User: The target is bacterial small ribosomal subunit protein bS18: MLQTKKKIKKVCPIEEAGITYIDYKDTAFLKQYLTKFNRIVPRKYSGTSLRNQKKLARAIKRARYMALLPYIIDPRMYTETASPVEDAAPVKKPEIDPEGVSV
The starting design is an 87-residue minibinder: QHRLYREFRRFERKVRRYKKPRKKKREVLRFFRILERELKKKPPDDKIAQLARENLSETKKSFKEYGFIDRYFLMNLRNLSRNIDLL

Backbone model:
């Protein structure tokens, strides 16, 4: 038993699959470790070893930089802060026309 | 050559300059078409180009659903533009 961990509740799925190299171009593999919002799944949910989590994070960061994967999506953050881009929603004209710049 | 990156910078300036959300959305949709057109020129069996097309497809889907133009969205489009130029 090369893994000397005392009481590993989960076996690292990357080690169990015999994967020794995490290829940043293998986005199908990397996506298995991303949430719906493209965040990296924490180790406590994936069972990934610390070493492989670091390799996975590095590969994902590199894939994002190379534009092979999109960056995170955080709807809670954006909804809460209300982007200025989103804020210029048009007002329904019929209720108010403050200028009424008619002829 | 950095042609798409220059197109991205023009797009980014327009999005920051425009005040109306409809104008910003129109510019985003226009830029998506520019990226799609350039990716279509790449060989269909090029793995990197295929992955970039998948990224763009996912980016369009999330923009349709959430509609935010924030730094992460712009970073993704910037990186797409730069790396498509290198293909």
């Amino acid at each position: 038993m090369l893994q000397t961990k005392k009481k590993i509740k989960k076996v690292c799925p990357i080690e169990e699959a015999g994967i020794t190299y995490i290829d940043y171009k293998d986005t199908a593999f990397l996506k298995q470790y991303l949430t719906k919002f493209n965040r990296i799944v924490p180790r406590k949910y994936s069972g990934t070893s610390l070493r492989n989590q670091k390799k996975l994070a590095r590969a994902i960061k590199r894939a994002r930089y190379m534009a092979l994967l999109p960056y995170i999506i955080d709807p809670r953050m954006y909804t809460e802060t209300a982007s200025p881009v989103e804020d210029a929603a048009p007002v329904k004209k019929p209720e108010i026309d403050p200028e009424g710049v008619s002829v | 050559q950095h042609r798409l990156y220059r197109e991205f910078r023009r797009f980014e300036r327009k999005v920051r300059r425009y005040k109306k959300p409809r104008k910003k959305k129109r510019e985003v949709l226009r830029f998506f078409r520019i990226l799609e057109r350039e990716l279509k020129k790449k060989p269909p069996d090029d793995k990197i180009a295929q992955l970039a097309r998948e990224n763009l497809s996912e980016t369009k889907k999330s923009f349709k659903e959430y509609g935010f133009i924030d730094r992460y969205f712009l970073m993704n489009l910037r990186n797409l533009s730069r790396n498509i130029d290198l293909l």
How does it sit on the target?

Advisor: The structures here are modeled, and every effect on binding is a prediction drawn from them. The binder uses mainly helices 3 and 4. On helix 3, Ile48 and Leu51 lie against target Lys25 and Leu68, Asn55 hydrogen-bonds to the backbone of target Ala67, Glu58 pairs with target Lys31, and Tyr66 meets target Phe37 and Ile73. Helix 4 follows the target from Arg64 to Ile72, with binder Asn79, Arg82 and Asn83 hydrogen-bonding to that stretch's backbone.

User: What does Glu58→Asp do to the binder?

Advisor: It is predicted to be deleterious. Aspartate keeps the salt bridge to target Lys31, but the binder shifts, perhaps to accommodate the shorter side chain. The starting design remains the incumbent, the best so far.

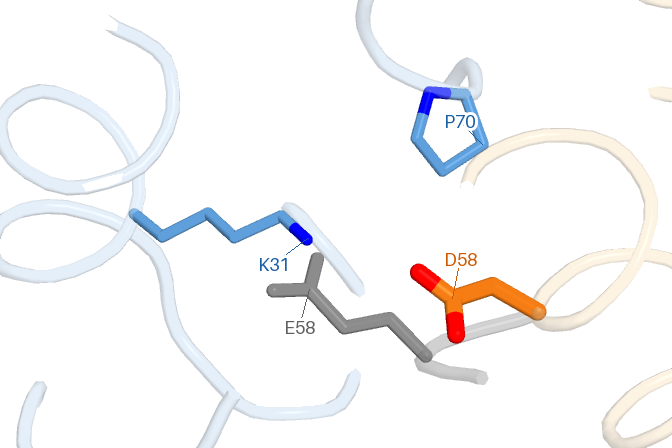
Glu58→Asp, with the old side chain in gray, the new one in orange, and target Lys31 and Pro70 in blue. Throughout, dashed lines are the polar contacts of just the one model drawn; only those that persist from model to model count as bonds in the text.

User: And His2→Lys with Lys14→Leu?

Advisor: This mutant comes out far behind in the prediction. It has no reliable placement, although neither original residue, in the opening loop or helix 1, steadily touches the target. The contacts don't explain the loss.

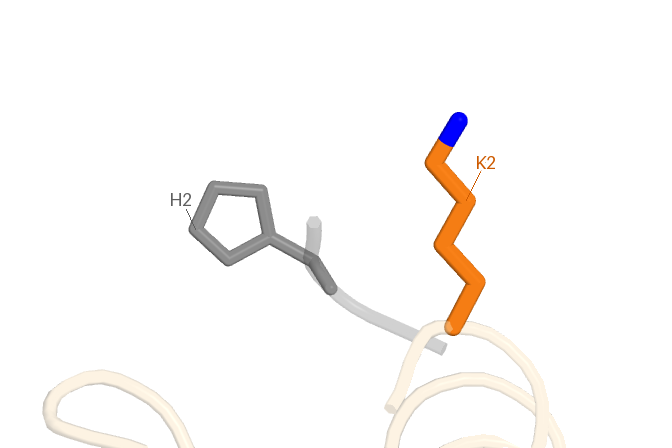
His2→Lys, overlaid on the incumbent's pose, with no target residue near enough to draw.

User: What about Asn55→Phe?

Advisor: The predicted effect is strongly negative. Asn55 bonds to the target backbone while fitting against target Leu69 and Pro70. A bulky phenyl ring cannot make that hydrogen bond, which may be why no convincing complex emerges.

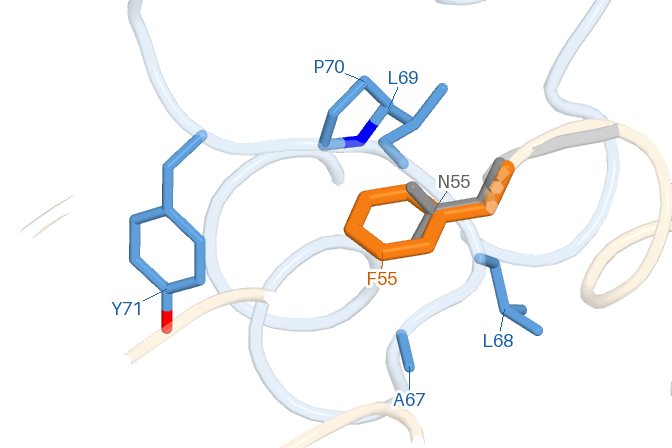
Asn55→Phe, overlaid on the incumbent's pose, beside target Ala67 through Tyr71.

User: How do Glu7→Ala and Ser62→Asn fare together?

Advisor: They are predicted to be beneficial, and both enter the incumbent. Position 7, in helix 1, has no lasting contact either way. On helix 3, Ser62 only grazes target Ile73, whereas the longer asparagine rests against it. The binder also shifts, bringing its Glu58 against target Pro70. This suggests a snugger fit, though neither substitution is tested alone.

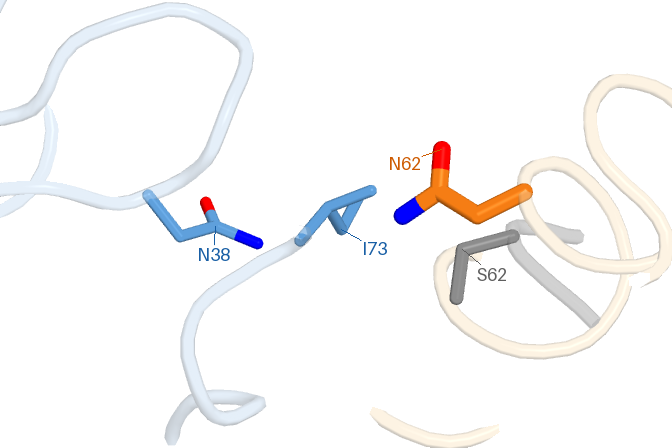
Ser62→Asn with target Asn38 and Ile73.

User: What happens with Leu51→Asn?

Advisor: This is expected to be a much weaker binder. Leucine covers target Lys25, Thr27 and Leu68, while the mutant has no dependable pose. A small polar amide probably cannot replace that hydrophobic packing.

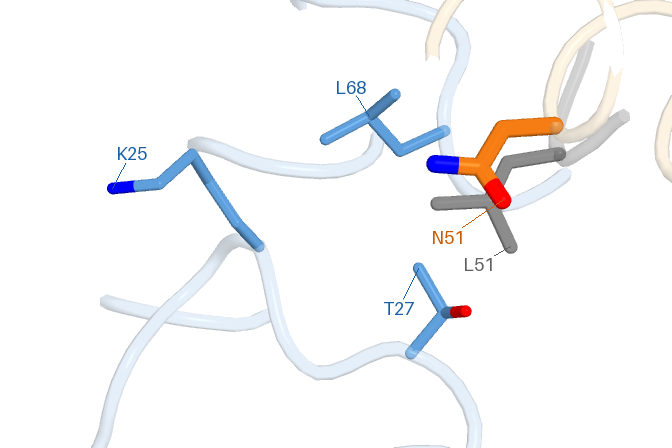
Leu51→Asn with target Lys25, Thr27 and Leu68.

User: And Ile48→Val plus Ile69→Met?

Advisor: The pair comes out behind in the prediction. Valine, one carbon smaller, only brushes target Lys25 and Leu68, where isoleucine packs. In the binder's loop, Met69 gains a faint contact with target Tyr78. Looser packing at 48 is a plausible cause, but the effects cannot be separated.

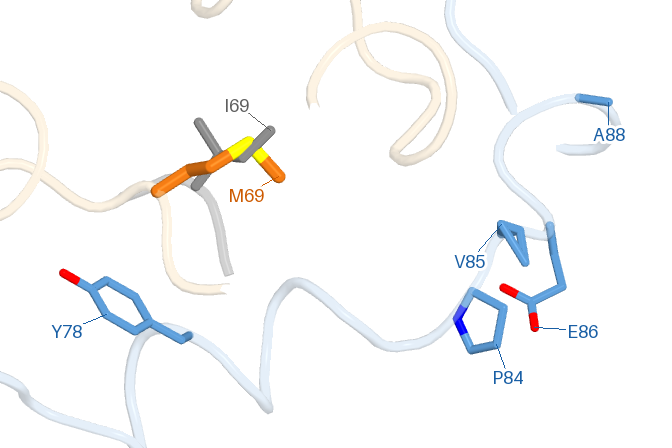
Ile69→Met with target Tyr78, Pro84, Val85, Glu86 and Ala88.

User: What does Asn79→Tyr do?

Advisor: It is predicted to be highly deleterious. From helix 4, Asn79 hydrogen-bonds to both target Tyr71 and the backbone of target Arg64. Tyrosine is probably too large to reproduce that geometry, and the mutant's placement becomes uncertain.

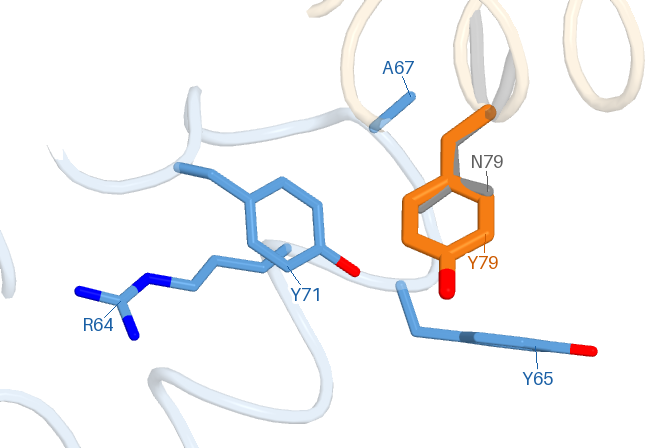
Asn79→Tyr, overlaid on the incumbent's pose, with target Arg64, Tyr65, Ala67 and Tyr71.

User: How about Glu58→Ala?

Advisor: The prediction puts it far behind. In the incumbent, Glu58 forms a salt bridge with target Lys31, hydrogen-bonds to target Asn38 and leans on target Pro70. Alanine lacks both the charge and the reach, which likely explains why no clear binding mode remains.

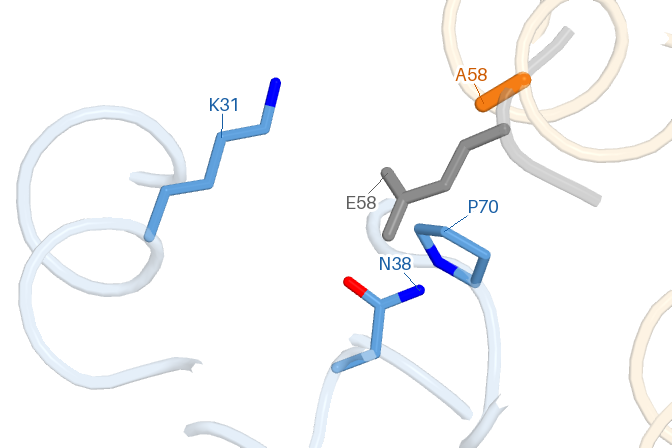
Glu58→Ala with target Lys31, Asn38 and Pro70.

User: And Phe68→Leu?

Advisor: The predicted effect is positive, so the substitution is carried forward. In the loop between helices 3 and 4, phenylalanine lies against target Met77 and Tyr78, while leucine merely skims target Ile73, Asp74, Pro75 and Met77. These lighter contacts offer no obvious reason for the gain.

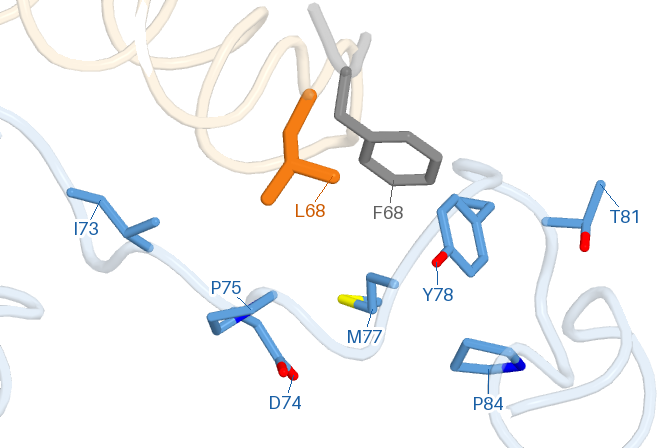
Phe68→Leu with target residues including Ile73, Asp74, Pro75, Met77 and Tyr78.

User: What about Asn55→Glu?

Advisor: A much weaker binder is expected, with no trustworthy pose. Asparagine can donate a hydrogen bond to the backbone of target Ala67. Glutamate, like phenylalanine, cannot, and it would also put a charge beside nonpolar target Leu68, Leu69 and Pro70. Both mutants point to a need for the amide.

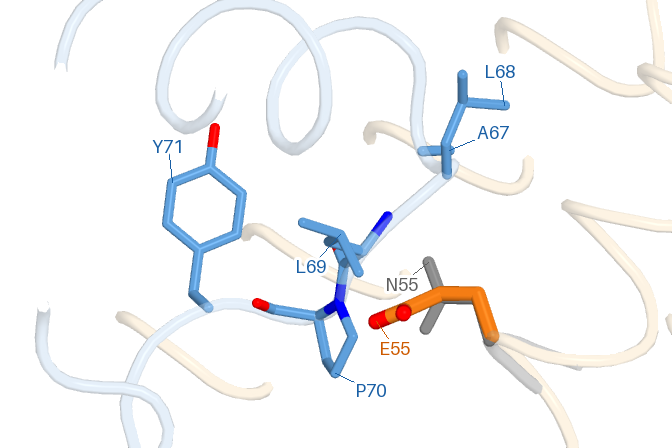
Asn55→Glu, overlaid on the incumbent's pose, beside target Ala67 through Tyr71.

User: How does Ile48→Leu fare?

Advisor: It is predicted to be deleterious. Leucine still meets target Lys25 and Leu68, but the binder moves. Since the side chains are isomers, shape appears to matter here as well as size.

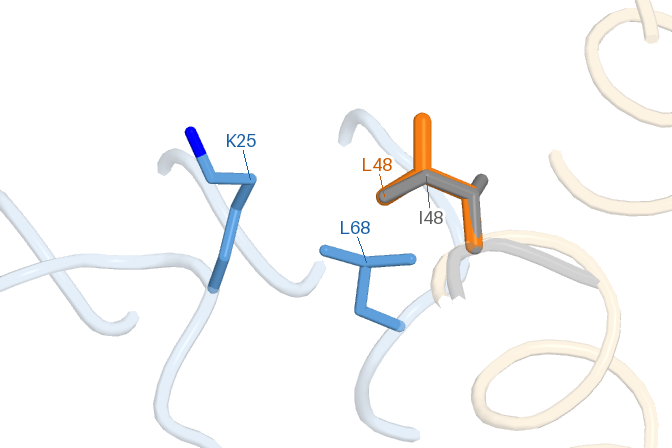
Ile48→Leu with target Lys25 and Leu68, the old binder superimposed on the new pose.

User: And Ala52→Met?

Advisor: This mutant comes out ahead in the prediction and becomes the incumbent. On helix 3, alanine just reaches target Ala67, while methionine extends light contact to target Met66 and Leu68 too. The flexible chain may suit this nonpolar patch, but the explanation is tentative, because the pose also shifts and binder Ile48 loses its packing against target Leu68.

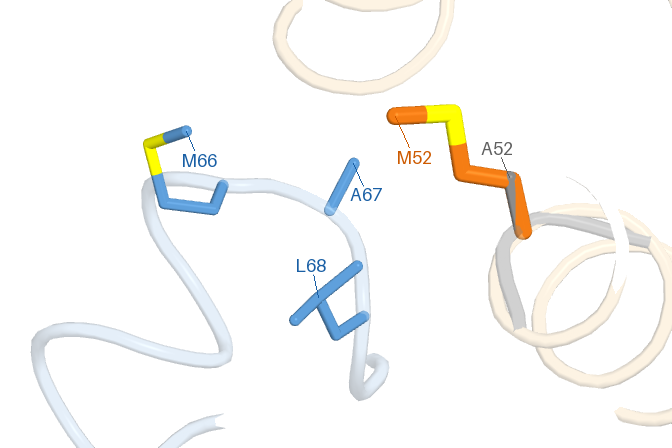
Ala52→Met with target Met66, Ala67 and Leu68, the old binder superimposed on the new pose.

User: What does Lys24→Glu do?

Advisor: Its predicted effect is strongly negative. Lys24, on helix 2, makes no persistent contact, yet the mutant adopts a different pose, with glutamate grazing target Met77 and Tyr78. The charge reversal may favor another orientation, though the contacts don't show why.

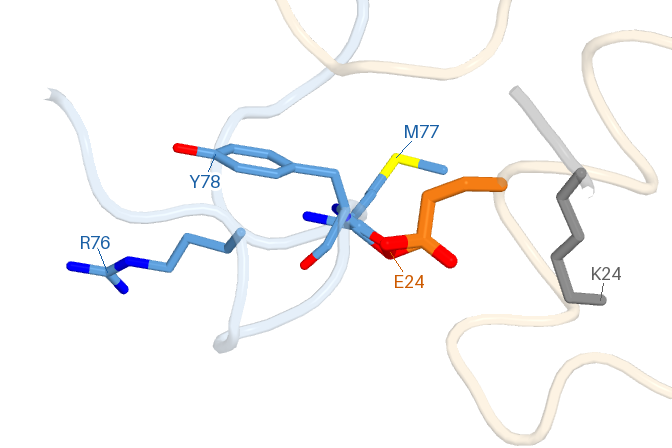
Lys24→Glu with target Arg76, Met77 and Tyr78, the old binder superimposed on the new pose.

User: And Glu12→Asp with Lys24→Val?

Advisor: Together they are predicted to be neutral, and the incumbent stays. The pose shifts, but neither position 12, on helix 1, nor position 24 engages the target before or after. This hints that the Glu24 mutant suffers more from gaining an acid than from losing lysine.

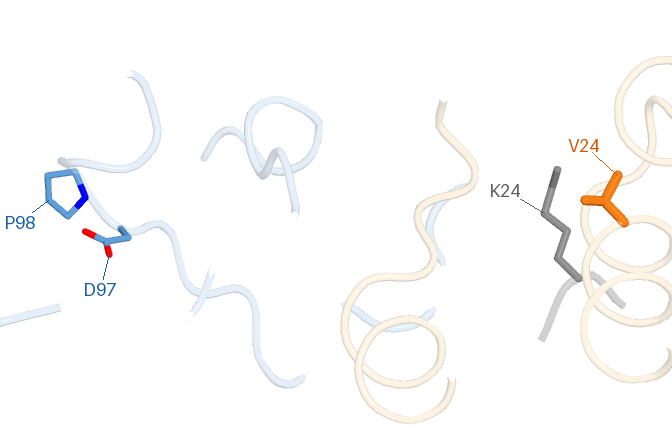
Lys24→Val with target Asp97 and Pro98.

User: What about Arg71→Ala?

Advisor: It comes out about level in the prediction and is not kept. This helix 4 arginine has no stable target contact, and alanine only brushes target Val91 in a shifted pose, so little seems to depend on it.

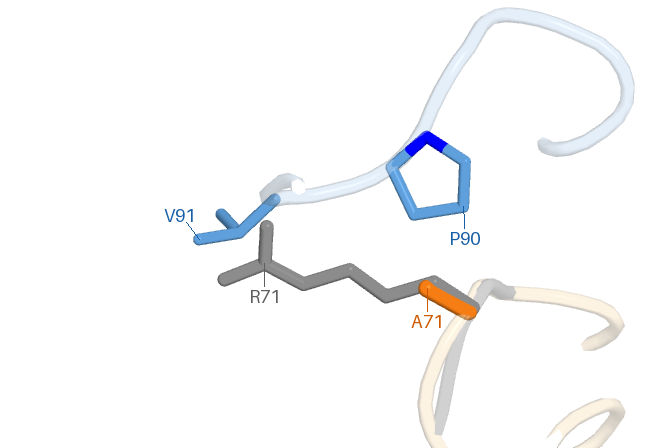
Arg71→Ala with target Pro90 and Val91, the old binder superimposed on the new pose.

User: How does Tyr66→His fare?

Advisor: It is expected to be a far weaker binder. Tyrosine nestles against target Phe37, Ile73 and Pro75. Histidine meets target Tyr78 instead, the pose shifts, and binder Asn79 loses its packing against target Ala67. The smaller, more polar ring probably fits the hydrophobic patch poorly.

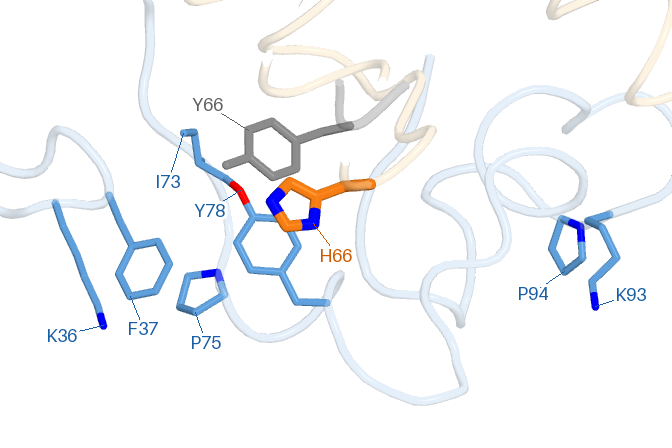
Tyr66→His with target residues including Phe37, Ile73, Pro75 and Tyr78.

User: And Ile69→Val with Leu80→Asp?

Advisor: The predicted effect is negative. Position 69 stays off the interface, while Asp80, on helix 4, retains little of leucine's contact with target Ala67. As the binder shifts, its Asn55 and Asn76 gain packing, but its Leu51 leaves target Thr27 and Leu68, and its Glu58 loses the bond to target Asn38. A charge facing a nonpolar surface is a likely cause, though it is not tested alone.

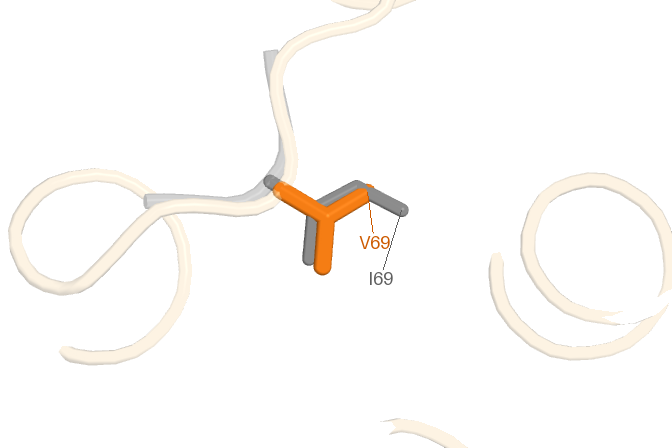
Ile69→Val, the old binder superimposed on the new pose, with no target residue near enough to draw.

User: What about Glu58→Leu with Asn62→Leu?

Advisor: This mutant falls far behind in the prediction. The leucines preserve packing against target Pro70 and Ile73, respectively, but position 58 loses its polar links to target Lys31 and Asn38. In the shifted pose, binder Glu54 takes over the salt bridge and binder Tyr66 slips off target Ile73. The outcome fits a need for Glu58, although Leu62 may contribute.

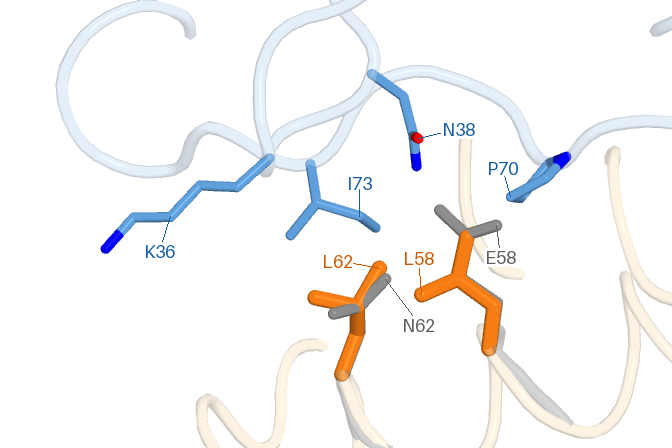
Glu58→Leu and Asn62→Leu with target Lys36, Asn38, Pro70 and Ile73, the old binder superimposed on the new pose.

User: Which design is best overall?

Advisor: It is the incumbent carrying Glu7→Ala, Ala52→Met, Ser62→Asn and Phe68→Leu. It is expected to be a much stronger binder than the starting design, and its interface is modeled with confidence.

Its sequence is: QHRLYRAFRRFERKVRRYKKPRKKKREVLRFFRILERELKKKPPDDKIAQLMRENLSETKKNFKEYGLIDRYFLMNLRNLSRNIDLL

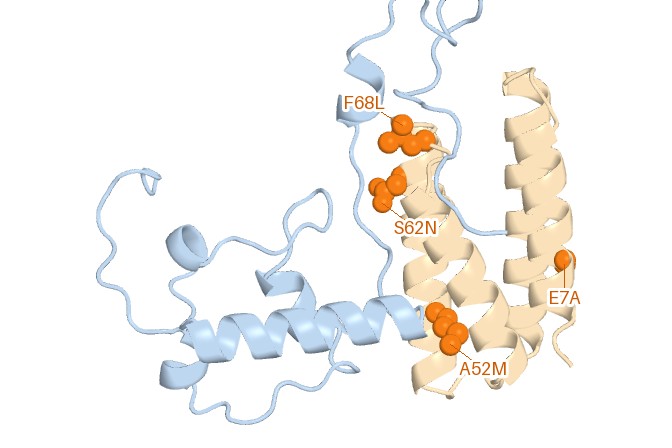
The final complex, with the target in pale blue, the binder in pale orange, and side chains that differ from the start as orange spheres.

User: What does this target want from a binder?

Advisor: The predictions favor helices 3 and 4 lying along target Arg64 to Pro75, with closely fitted polar anchors. These are asparagines at binder positions 55 and 79, bonding to the target backbone, and a glutamate at 58, long enough to reach target Lys31 and Asn38. Binder Tyr72, Met75, Asn76, Arg82 and Asn83 also line the interface, but are untested.

Around the anchors, the predictions favor hydrophobic packing from binder Ile48, Leu51 and probably Leu80, with the large ring of Tyr66 against target Phe37, Ile73 and Pro75. They also prefer methionine at 52, leucine at 68 and, with less direct support, asparagine at 62.

They disfavor shortening or neutralizing Glu58, swapping the anchoring asparagines for aromatic rings, putting smaller polar residues at 51 or 66, and placing an acid at 24, 55 or probably 80.